# Fitting a minibinder to a type 11 methyltransferase

This site on a type 11 methyltransferase from the Terrabacteria group poses a chemical problem: a helix and its neighbouring loops put greasy side chains right beside charged ones. Covering the nonpolar surface is rewarding, but stripping water from a charge is costly unless something replaces it. How should a two-helix minibinder divide its surface between these demands?

Target sequence: MSERRFNPENMARLDSPERRQSLPPERLVALLNIEDGDTVIDIGAGTGYFTLPAAKLTRGKVIALDAEPQMLEELQTRAREAGLSHIQSQLGEIERMPLPDGAADHVIASLVLHEVEPPEQGLKEIQRILKPGGRVLIAEWDVKKPKEGPPPAHRILSDDLLHAMLQLGFKEISVSFPSEQYYVMTGMKA

Starting binder: MLSEREQLEAIVKFFKEAADRSFEEYLKAKAEGASPEEINELLKQFRKRVRYYYEALERAARQ

A model of the two together, with the target as the first chain:
Amino acid sequence: MSERRFNPENMARLDSPERRQSLPPERLVALLNIEDGDTVIDIGAGTGYFTLPAAKLTRGKVIALDAEPQMLEELQTRAREAGLSHIQSQLGEIERMPLPDGAADHVIASLVLHEVEPPEQGLKEIQRILKPGGRVLIAEWDVKKPKEGPPPAHRILSDDLLHAMLQLGFKEISVSFPSEQYYVMTGMKA
Amino acid sequence: MLSEREQLEAIVKFFKEAADRSFEEYLKAKAEGASPEEINELLKQFRKRVRYYYEALERAARQ
Repeated sequence: MSERRFNPENMARLDSPERRQSLPPERLVALLNIEDGDTVIDIGAGTGYFTLPAAKLTRGKVIALDAEPQMLEELQTRAREAGLSHIQSQLGEIERMPLPDGAADHVIASLVLHEVEPPEQGLKEIQRILKPGGRVLIAEWDVKKPKEGPPPAHRILSDDLLHAMLQLGFKEISVSFPSEQYYVMTGMKA
Repeated sequence: MLSEREQLEAIVKFFKEAADRSFEEYLKAKAEGASPEEINELLKQFRKRVRYYYEALERAARQ
């Protein structure tokens, strides 16, 4: 028997007006300073919450990586409806992405790194696929709203993530809090 | 736009505030009669955050 995927109601929760207020995708993607021609890889892309805004900023390669094929199917439907034809789907898991070293100018990891055990393995894979000078944007659940999102024990504390990024040698690290639900961290591969 | 020194100082401040909050959490749990196991875990978290803070200070001192 096969694994069952989430129903459409669960997909709607991934992209709601409430989430767009608390985790505004266009504003956050702007933190990467994407230039036309840049390659962007969105890991844990889901239905394209960050993928689609990023794809509007570059005609370069955009890769949406997700472990769930149904998420990528919906993402491509939304991309077609938005007139975007340069988003490439990639089925894969974050712990060992089927992507070459130095593939990306930018990586987005939204609400996905907490699913990796240990989270440092996901950071190492992000670092591997980034070009030198490339940037990552990480969005994760903060602890101030313990009943919204995964259980607090499964969350990555923002100081633990900052420490891990420093230990891996990321530079120009910035931490911001777009709402009480989330924190956002950016950094540059040296 | 923050200079490199300002960025390092912001990181030091971030870790200091995290350590301070961790200590307050430990004190609150003691006052509320939390189990010895919970108290010990909170103290371990506080020590970790103090280590992060000192590492950040060392990083800032090197440039």

The structures and binding outcomes here all come from computation, and none has been measured in an assay. Each mutant is built on, and compared with, the best design so far, called the reference. Residues numbered up to 63 belong to the binder, and all higher numbers to the target.

## Q7→K/I11→W/F14→T/Y52→N

On the binder's first helix, Q7 grazes target E172, I11 rests on L166, and F14 covers S158, D159, L162, V175 and F177. On the second, Y52 lies against D159, D160 and H163, hydrogen bonding to D160. Would this mutant bind less well than the starting design?

Prediction: Yes, far less well. No reliable bound arrangement emerges. Losing two aromatic rings probably hollows out the interface, though the mutations cannot be judged separately.

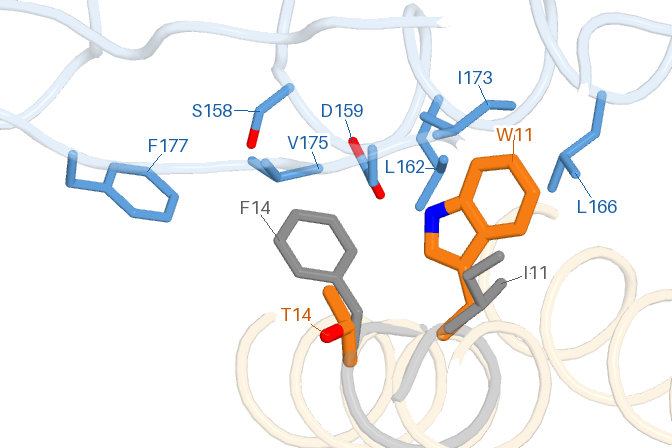
Binder F14→T and I11→W against target L162, L166, V175 and F177, with old side chains gray, new ones orange and target residues blue. Each close-up shows one of several predicted models, with close polar atoms joined by dashes; some don't hold up in repeat predictions, and the text doesn't count them.

## I11→L/F15→E/E55→K/R59→S

I11 touches target L166, while F15 spans D159, L162, H163 and L166. On the second helix, E55 hydrogen bonds to H163, and R59 leans on L166 and hydrogen bonds to Q167. Imagine a binder differing from the reference only by these mutations. How would its affinity compare?

Prediction: Much lower, with no convincing complex. One plausible cause is E15, which would put a negative charge among leucines and near the acidic D159.

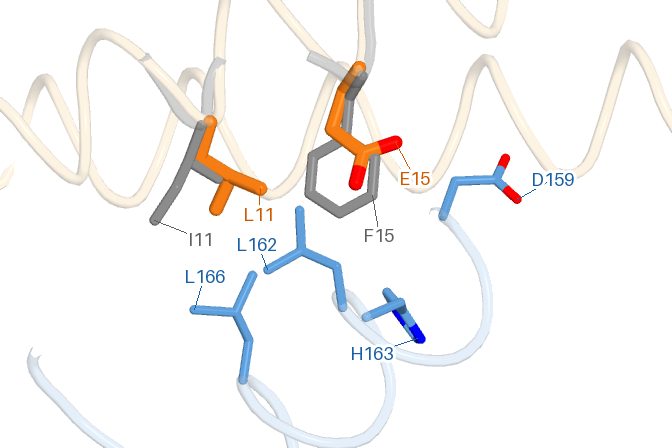
Binder F15→E and I11→L against target D159, L162, H163 and L166.

## A18→R

A18, on the first helix, sets its methyl group against target D159. Would arginine here make the binder better?

Prediction: Probably, yes. R18 keeps the D159 contact and adds a hydrogen bond to S158. A long, positive side chain seems to suit this polar, acidic spot. This mutant becomes the reference.

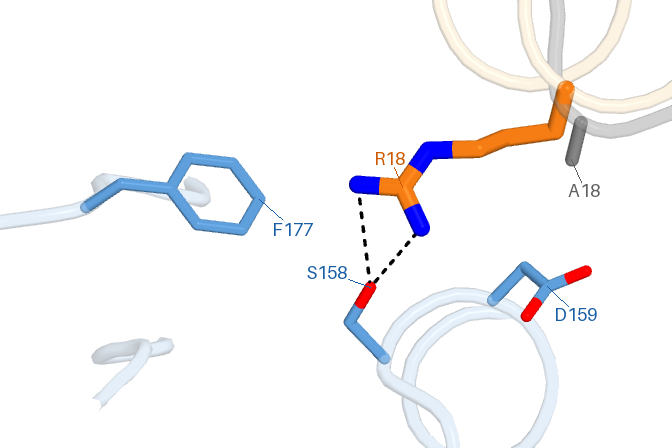
Binder A18→R beside target S158, D159 and F177.

## F14→L/F15→T/R18→S/E55→T

Both phenylalanines press on target D159 and L162, while R18 and E55 hydrogen bond to S158 and H163, respectively. Do these smaller side chains make the binder stickier?

Prediction: No, far less sticky. The mutant finds no dependable position on the target, probably because it surrenders nonpolar surface and polar reach together.

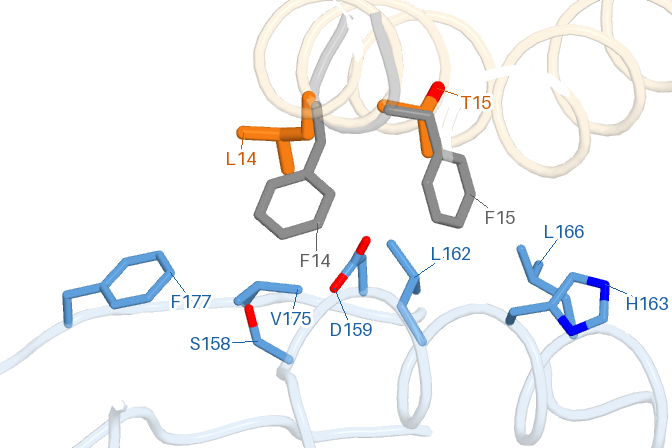
Binder F14→L and F15→T against target D159, L162, L166 and F177.

## E25→D

E25, further along the first helix, has no lasting contact with the target. Would shortening it weaken binding?

Prediction: No, the mutant binds about as well. D25 keeps the charge and likewise finds no steady partner, so little changes. The reference retains E25.

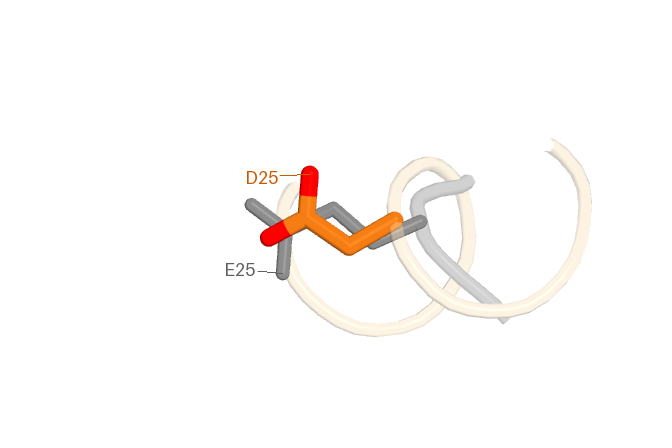
Binder E25→D, with no target residue near enough to draw.

## E4→A/F14→L/R51→Q/Y52→T

E4 and R51 only brush target K171 and H163, respectively. F14 covers L162 and F177, and Y52 hydrogen bonds to D160. What affinity would a binder with these replacements have?

Prediction: Far lower than the reference, with no trustworthy bound structure. The lost rings at 14 and 52 are likelier causes than the two glancing contacts.

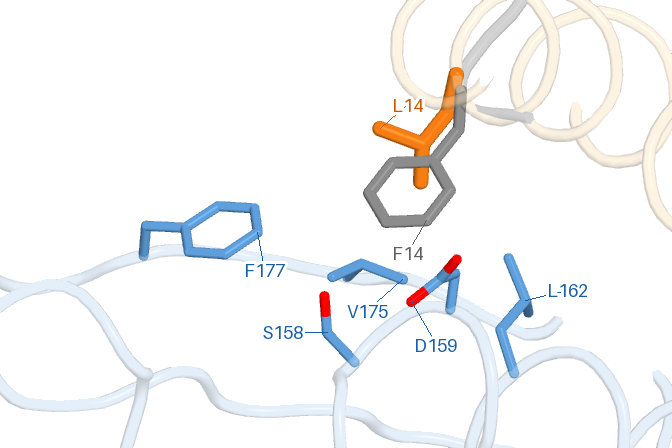
Binder F14→L against target L162, V175 and F177.

## Y52→F

Y52 lies along target D159, D160 and H163, with a hydrogen bond to D160. Would removing just its hydroxyl improve the binder?

Prediction: Probably not; it looks worse. F52 still touches D159 and H163 but loses D160 altogether, and a new salt bridge from R18 to D159 does not compensate. The hydroxyl appears to earn its place by satisfying a carboxylate, which a bare ring cannot do.

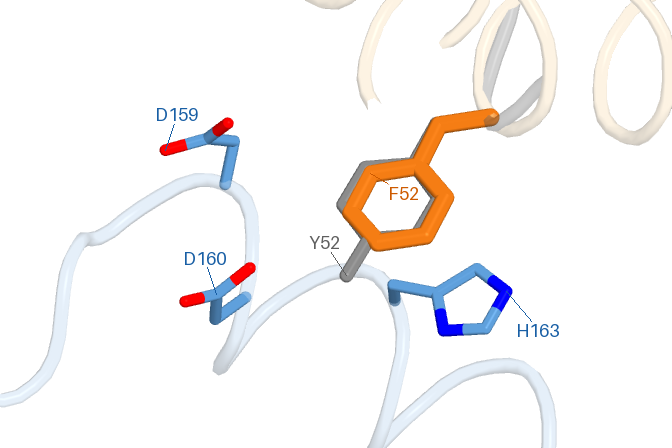
Binder Y52→F beside target D159, D160 and H163.

## R49→Y/Y52→R/E55→H/R59→L

Along the second helix, R49 forms a salt bridge with target D159, while Y52, E55 and R59 hydrogen bond to D160, H163 and Q167 in turn. Does this remodelled face stick better?

Prediction: No, it is much less sticky, and no clear binding mode appears. R52 could in principle pair with an aspartate, but changing this whole row probably disrupts the fit.

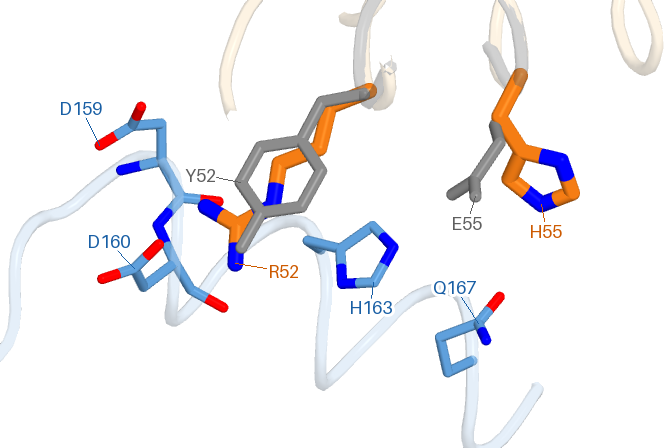
Binder Y52→R and E55→H against target D159, D160, H163 and Q167.

## F14→H/Q45→E/R49→I

F14 covers target L162 and F177. On the second helix, Q45 skims L157 and R49 pairs with D159. Would this mutant bind less well than the reference?

Prediction: Yes, far less well. H14 hydrogen bonds to D159 but gives up the nonpolar packing, E45 brings a like charge near D159, and I49 touches that aspartate without offsetting its charge. Elsewhere, F15 loses L166, R18 trades its S158 bond for a D159 salt bridge, and E4 and Q7 engage K171 and the E172 backbone. Poorer packing and repulsion probably outweigh the gains.

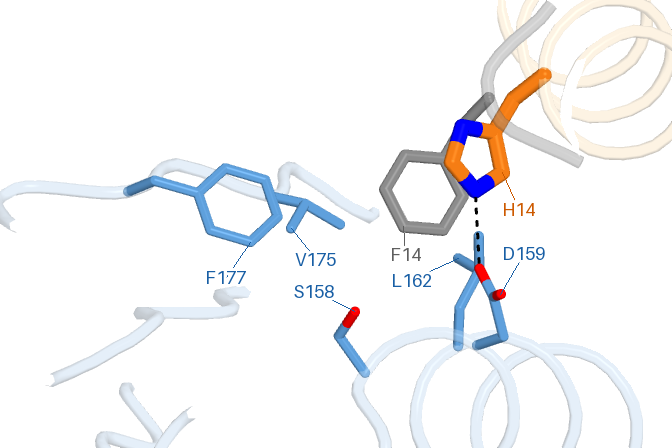
Binder F14→H beside target D159, L162, V175 and F177.

## L8→Y/R59→M/R62→K

L8, on the first helix, and R62, ending the second, have no steady target partners. R59 touches target L166 and hydrogen bonds to Q167. Picture the reference with only these mutations. How would affinity change?

Prediction: It rises. Y8 lightly touches L166 and K171, M59 keeps L166 without the Q167 bond, and K62 stays free, while I11 slips off L162. More nonpolar surroundings may suit L166, but these modest changes do not fully explain the gain. All three mutations enter the reference.

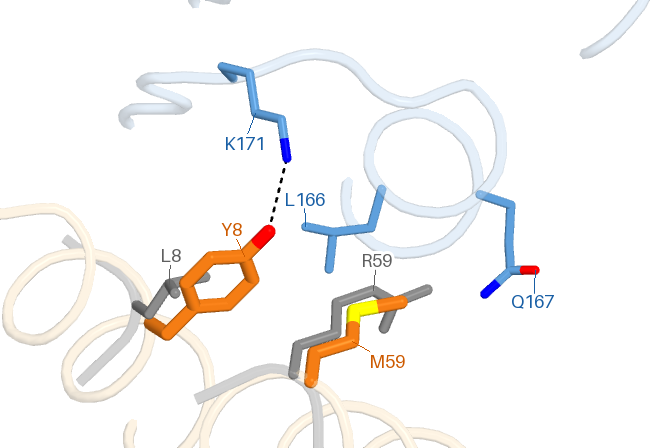
Binder R59→M and L8→Y near target L166, Q167 and K171.

## D20→G

D20 sits on the first helix without a regular target contact. Would glycine make a better binder?

Prediction: Probably not; it looks unchanged. G20 also stays clear of the target. R18 gains a salt bridge to D159 and F14 loses S158, with no evident net effect. D20 stays.

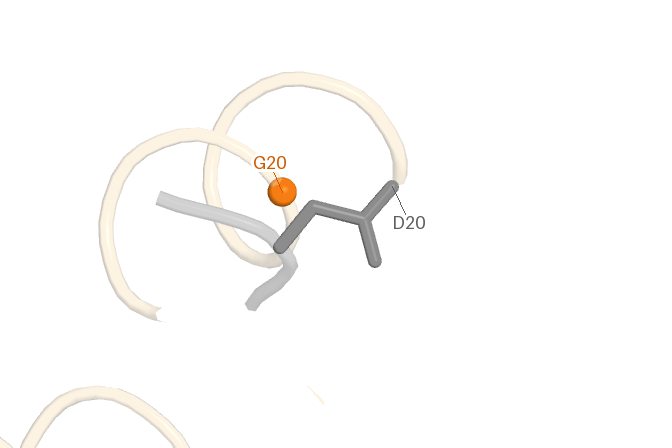
Binder D20→G, with no target residue within drawing range.

## E4→M/V12→A/R18→G/R49→I

E4 and V12, on the first helix, make no steady target contact in the reference. R18 hydrogen bonds to target S158, and both R18 and R49 touch D159, R49 through a salt bridge. Do these mutations make the binder stickier?

Prediction: Yes, stickier. M4 packs against K171, A12 remains free, G18 just grazes D159, and I49 rests on it. Y8 settles onto L166, I11 regains L162 and Q45 meets L157, although F15 leaves L166.

Better packing may repay the lost polar bonds, but no single mutation can take the credit. Arginine's earlier advantage over alanine evidently does not make it essential at 18, and I49 has now appeared in both a weaker and a stronger predicted binder. This mutant is the new reference.

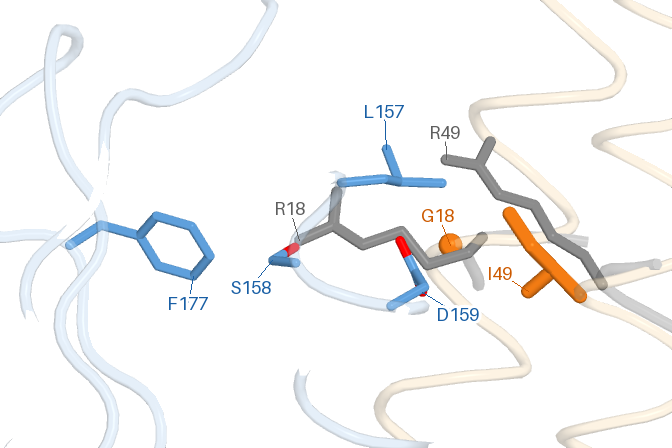
Binder R49→I and R18→G near target L157, S158 and D159.

## Q7→F/F14→L/F15→L/Q45→N

Q7 now lies against target E172 and hydrogen bonds to its backbone. F14 and F15 flank L162, and Q45 touches L157. Would this mutant hold the target less well?

Prediction: Yes, far less well, with no credible docked structure. Leucines may cover too little of the surface, but the lost Q7 hydrogen bond is another candidate.

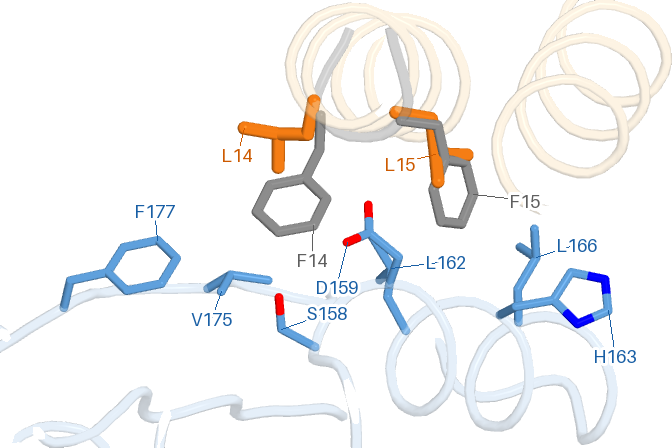
Binder F14→L and F15→L against target L162, H163, V175 and F177.

## Y8→I/F14→W/Q45→Y/E55→R

Y8 packs against target L166 and hydrogen bonds to K171. F14 covers L162, V175 and F177, Q45 meets L157, and E55 bonds to H163. Suppose only these residues change. How would affinity compare?

Prediction: It is far lower, and the binder's placement is unresolved. Tryptophan may crowd the space that phenylalanine fills, while I8 and R55 remove groups that were making hydrogen bonds.

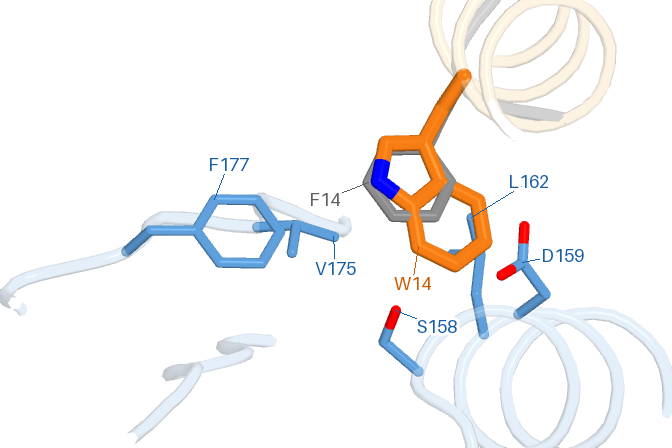
Binder F14→W against target L162, V175 and F177.

## Q7→F

Q7 hydrogen bonds to the backbone of target E172, in a loop. Would phenylalanine here, on its own, improve the binder?

Prediction: Probably not; it looks far worse, with no reliable complex. A bulky ring cannot replace the amide's hydrogen bond and may collide with the loop. This mutation alone could account for the earlier result with Q7→F/F14→L/F15→L/Q45→N, which therefore says little about the leucines.

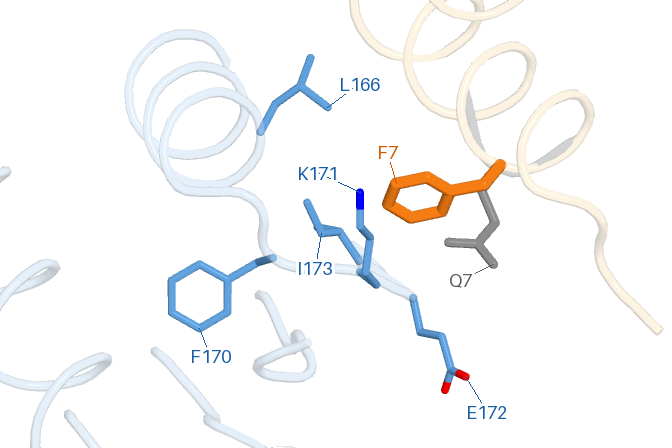
Binder Q7→F against target F170, K171, E172 and I173.

## M1→S/E25→D/N40→E/K48→R

M1, at the binder's tip, brushes target E172. E25 and N40 have no steady partners, and K48, on the second helix, forms a salt bridge with D160. Is this mutant stickier?

Prediction: Yes, stickier. R48 keeps the D160 bridge, D25 gains one with K144, and I49 now also reaches L157, while S1 and E40 make no lasting contact. Better charge pairing may contribute, though E25→D alone made no predicted difference earlier. All four mutations carry forward.

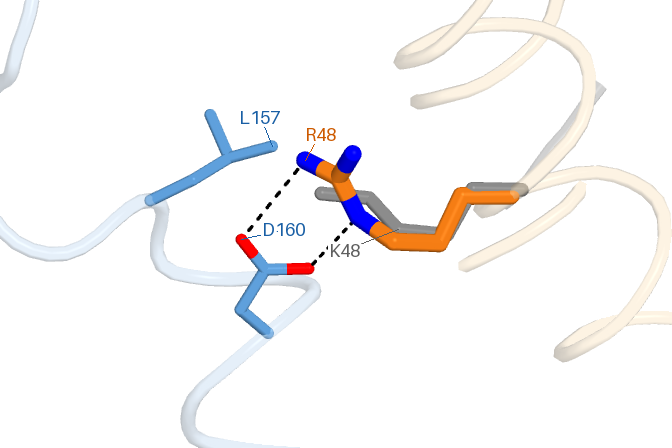
Binder K48→R beside target L157 and D160.

## F14→Y/R48→E/Y52→K

F14 sits over target L162, V175 and F177, while R48 and Y52 both engage D160. Would these replacements weaken binding?

Prediction: Yes, greatly, leaving no well-defined complex. E48 would face D160 with a like charge, K52 removes the ring and its hydroxyl, and Y14 adds a polar group to a greasy patch. Any of these could contribute.

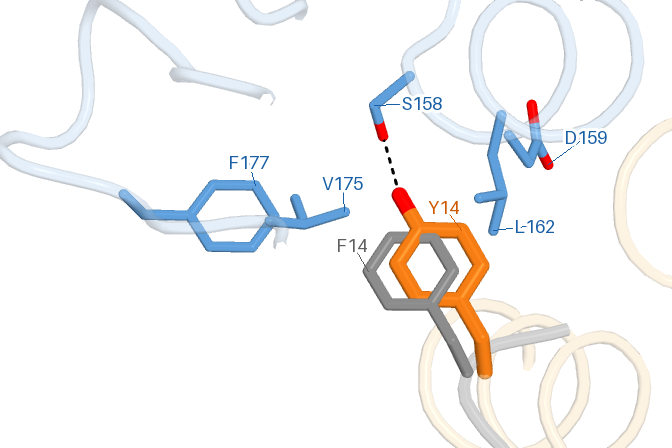
Binder F14→Y against target L162, V175 and F177.

## What this target wants

The best design is the reference reached with M1→S/E25→D/N40→E/K48→R. It has a confidently modelled interface and is predicted to bind far better than the starting design.

Final binder: SLSMREQYEAIAKFFKEGADRSFEDYLKAKAEGASPEEIEELLKQFRRIVRYYYEALEMAAKQ

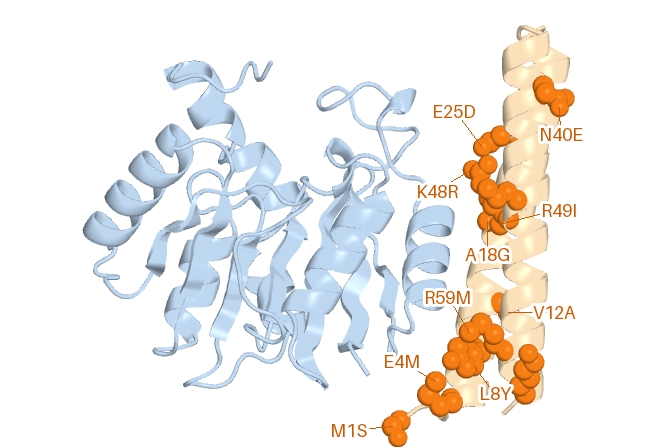
The final complex, with the target pale blue, the binder pale orange and side chains that differ from the start as orange spheres.

The predictions favor a nonpolar centre: binder F14 over target L162, V175 and F177, F15 against L162 and H163, and I11, Y8 and M59 around L166. Every mutant replacing either phenylalanine fares far worse, although each carries other mutations too.

Around that centre, they favor well-placed polar groups. Single mutations support glutamine at 7, bonding to the E172 backbone, and tyrosine at 52, bonding to D160. The best design also pairs R48 with D160, D25 with K144, E55 with H163 and Y8 with K171, and adds packing from M4 on K171 and from Q45 and I49 on L157. Positions 18 and 49 can do without arginine in suitable surroundings.

The predictions argue against phenylalanine at 7 or 52 and, less directly, against changing the rings at 14 and 15 or placing acidic side chains next to D159 and D160.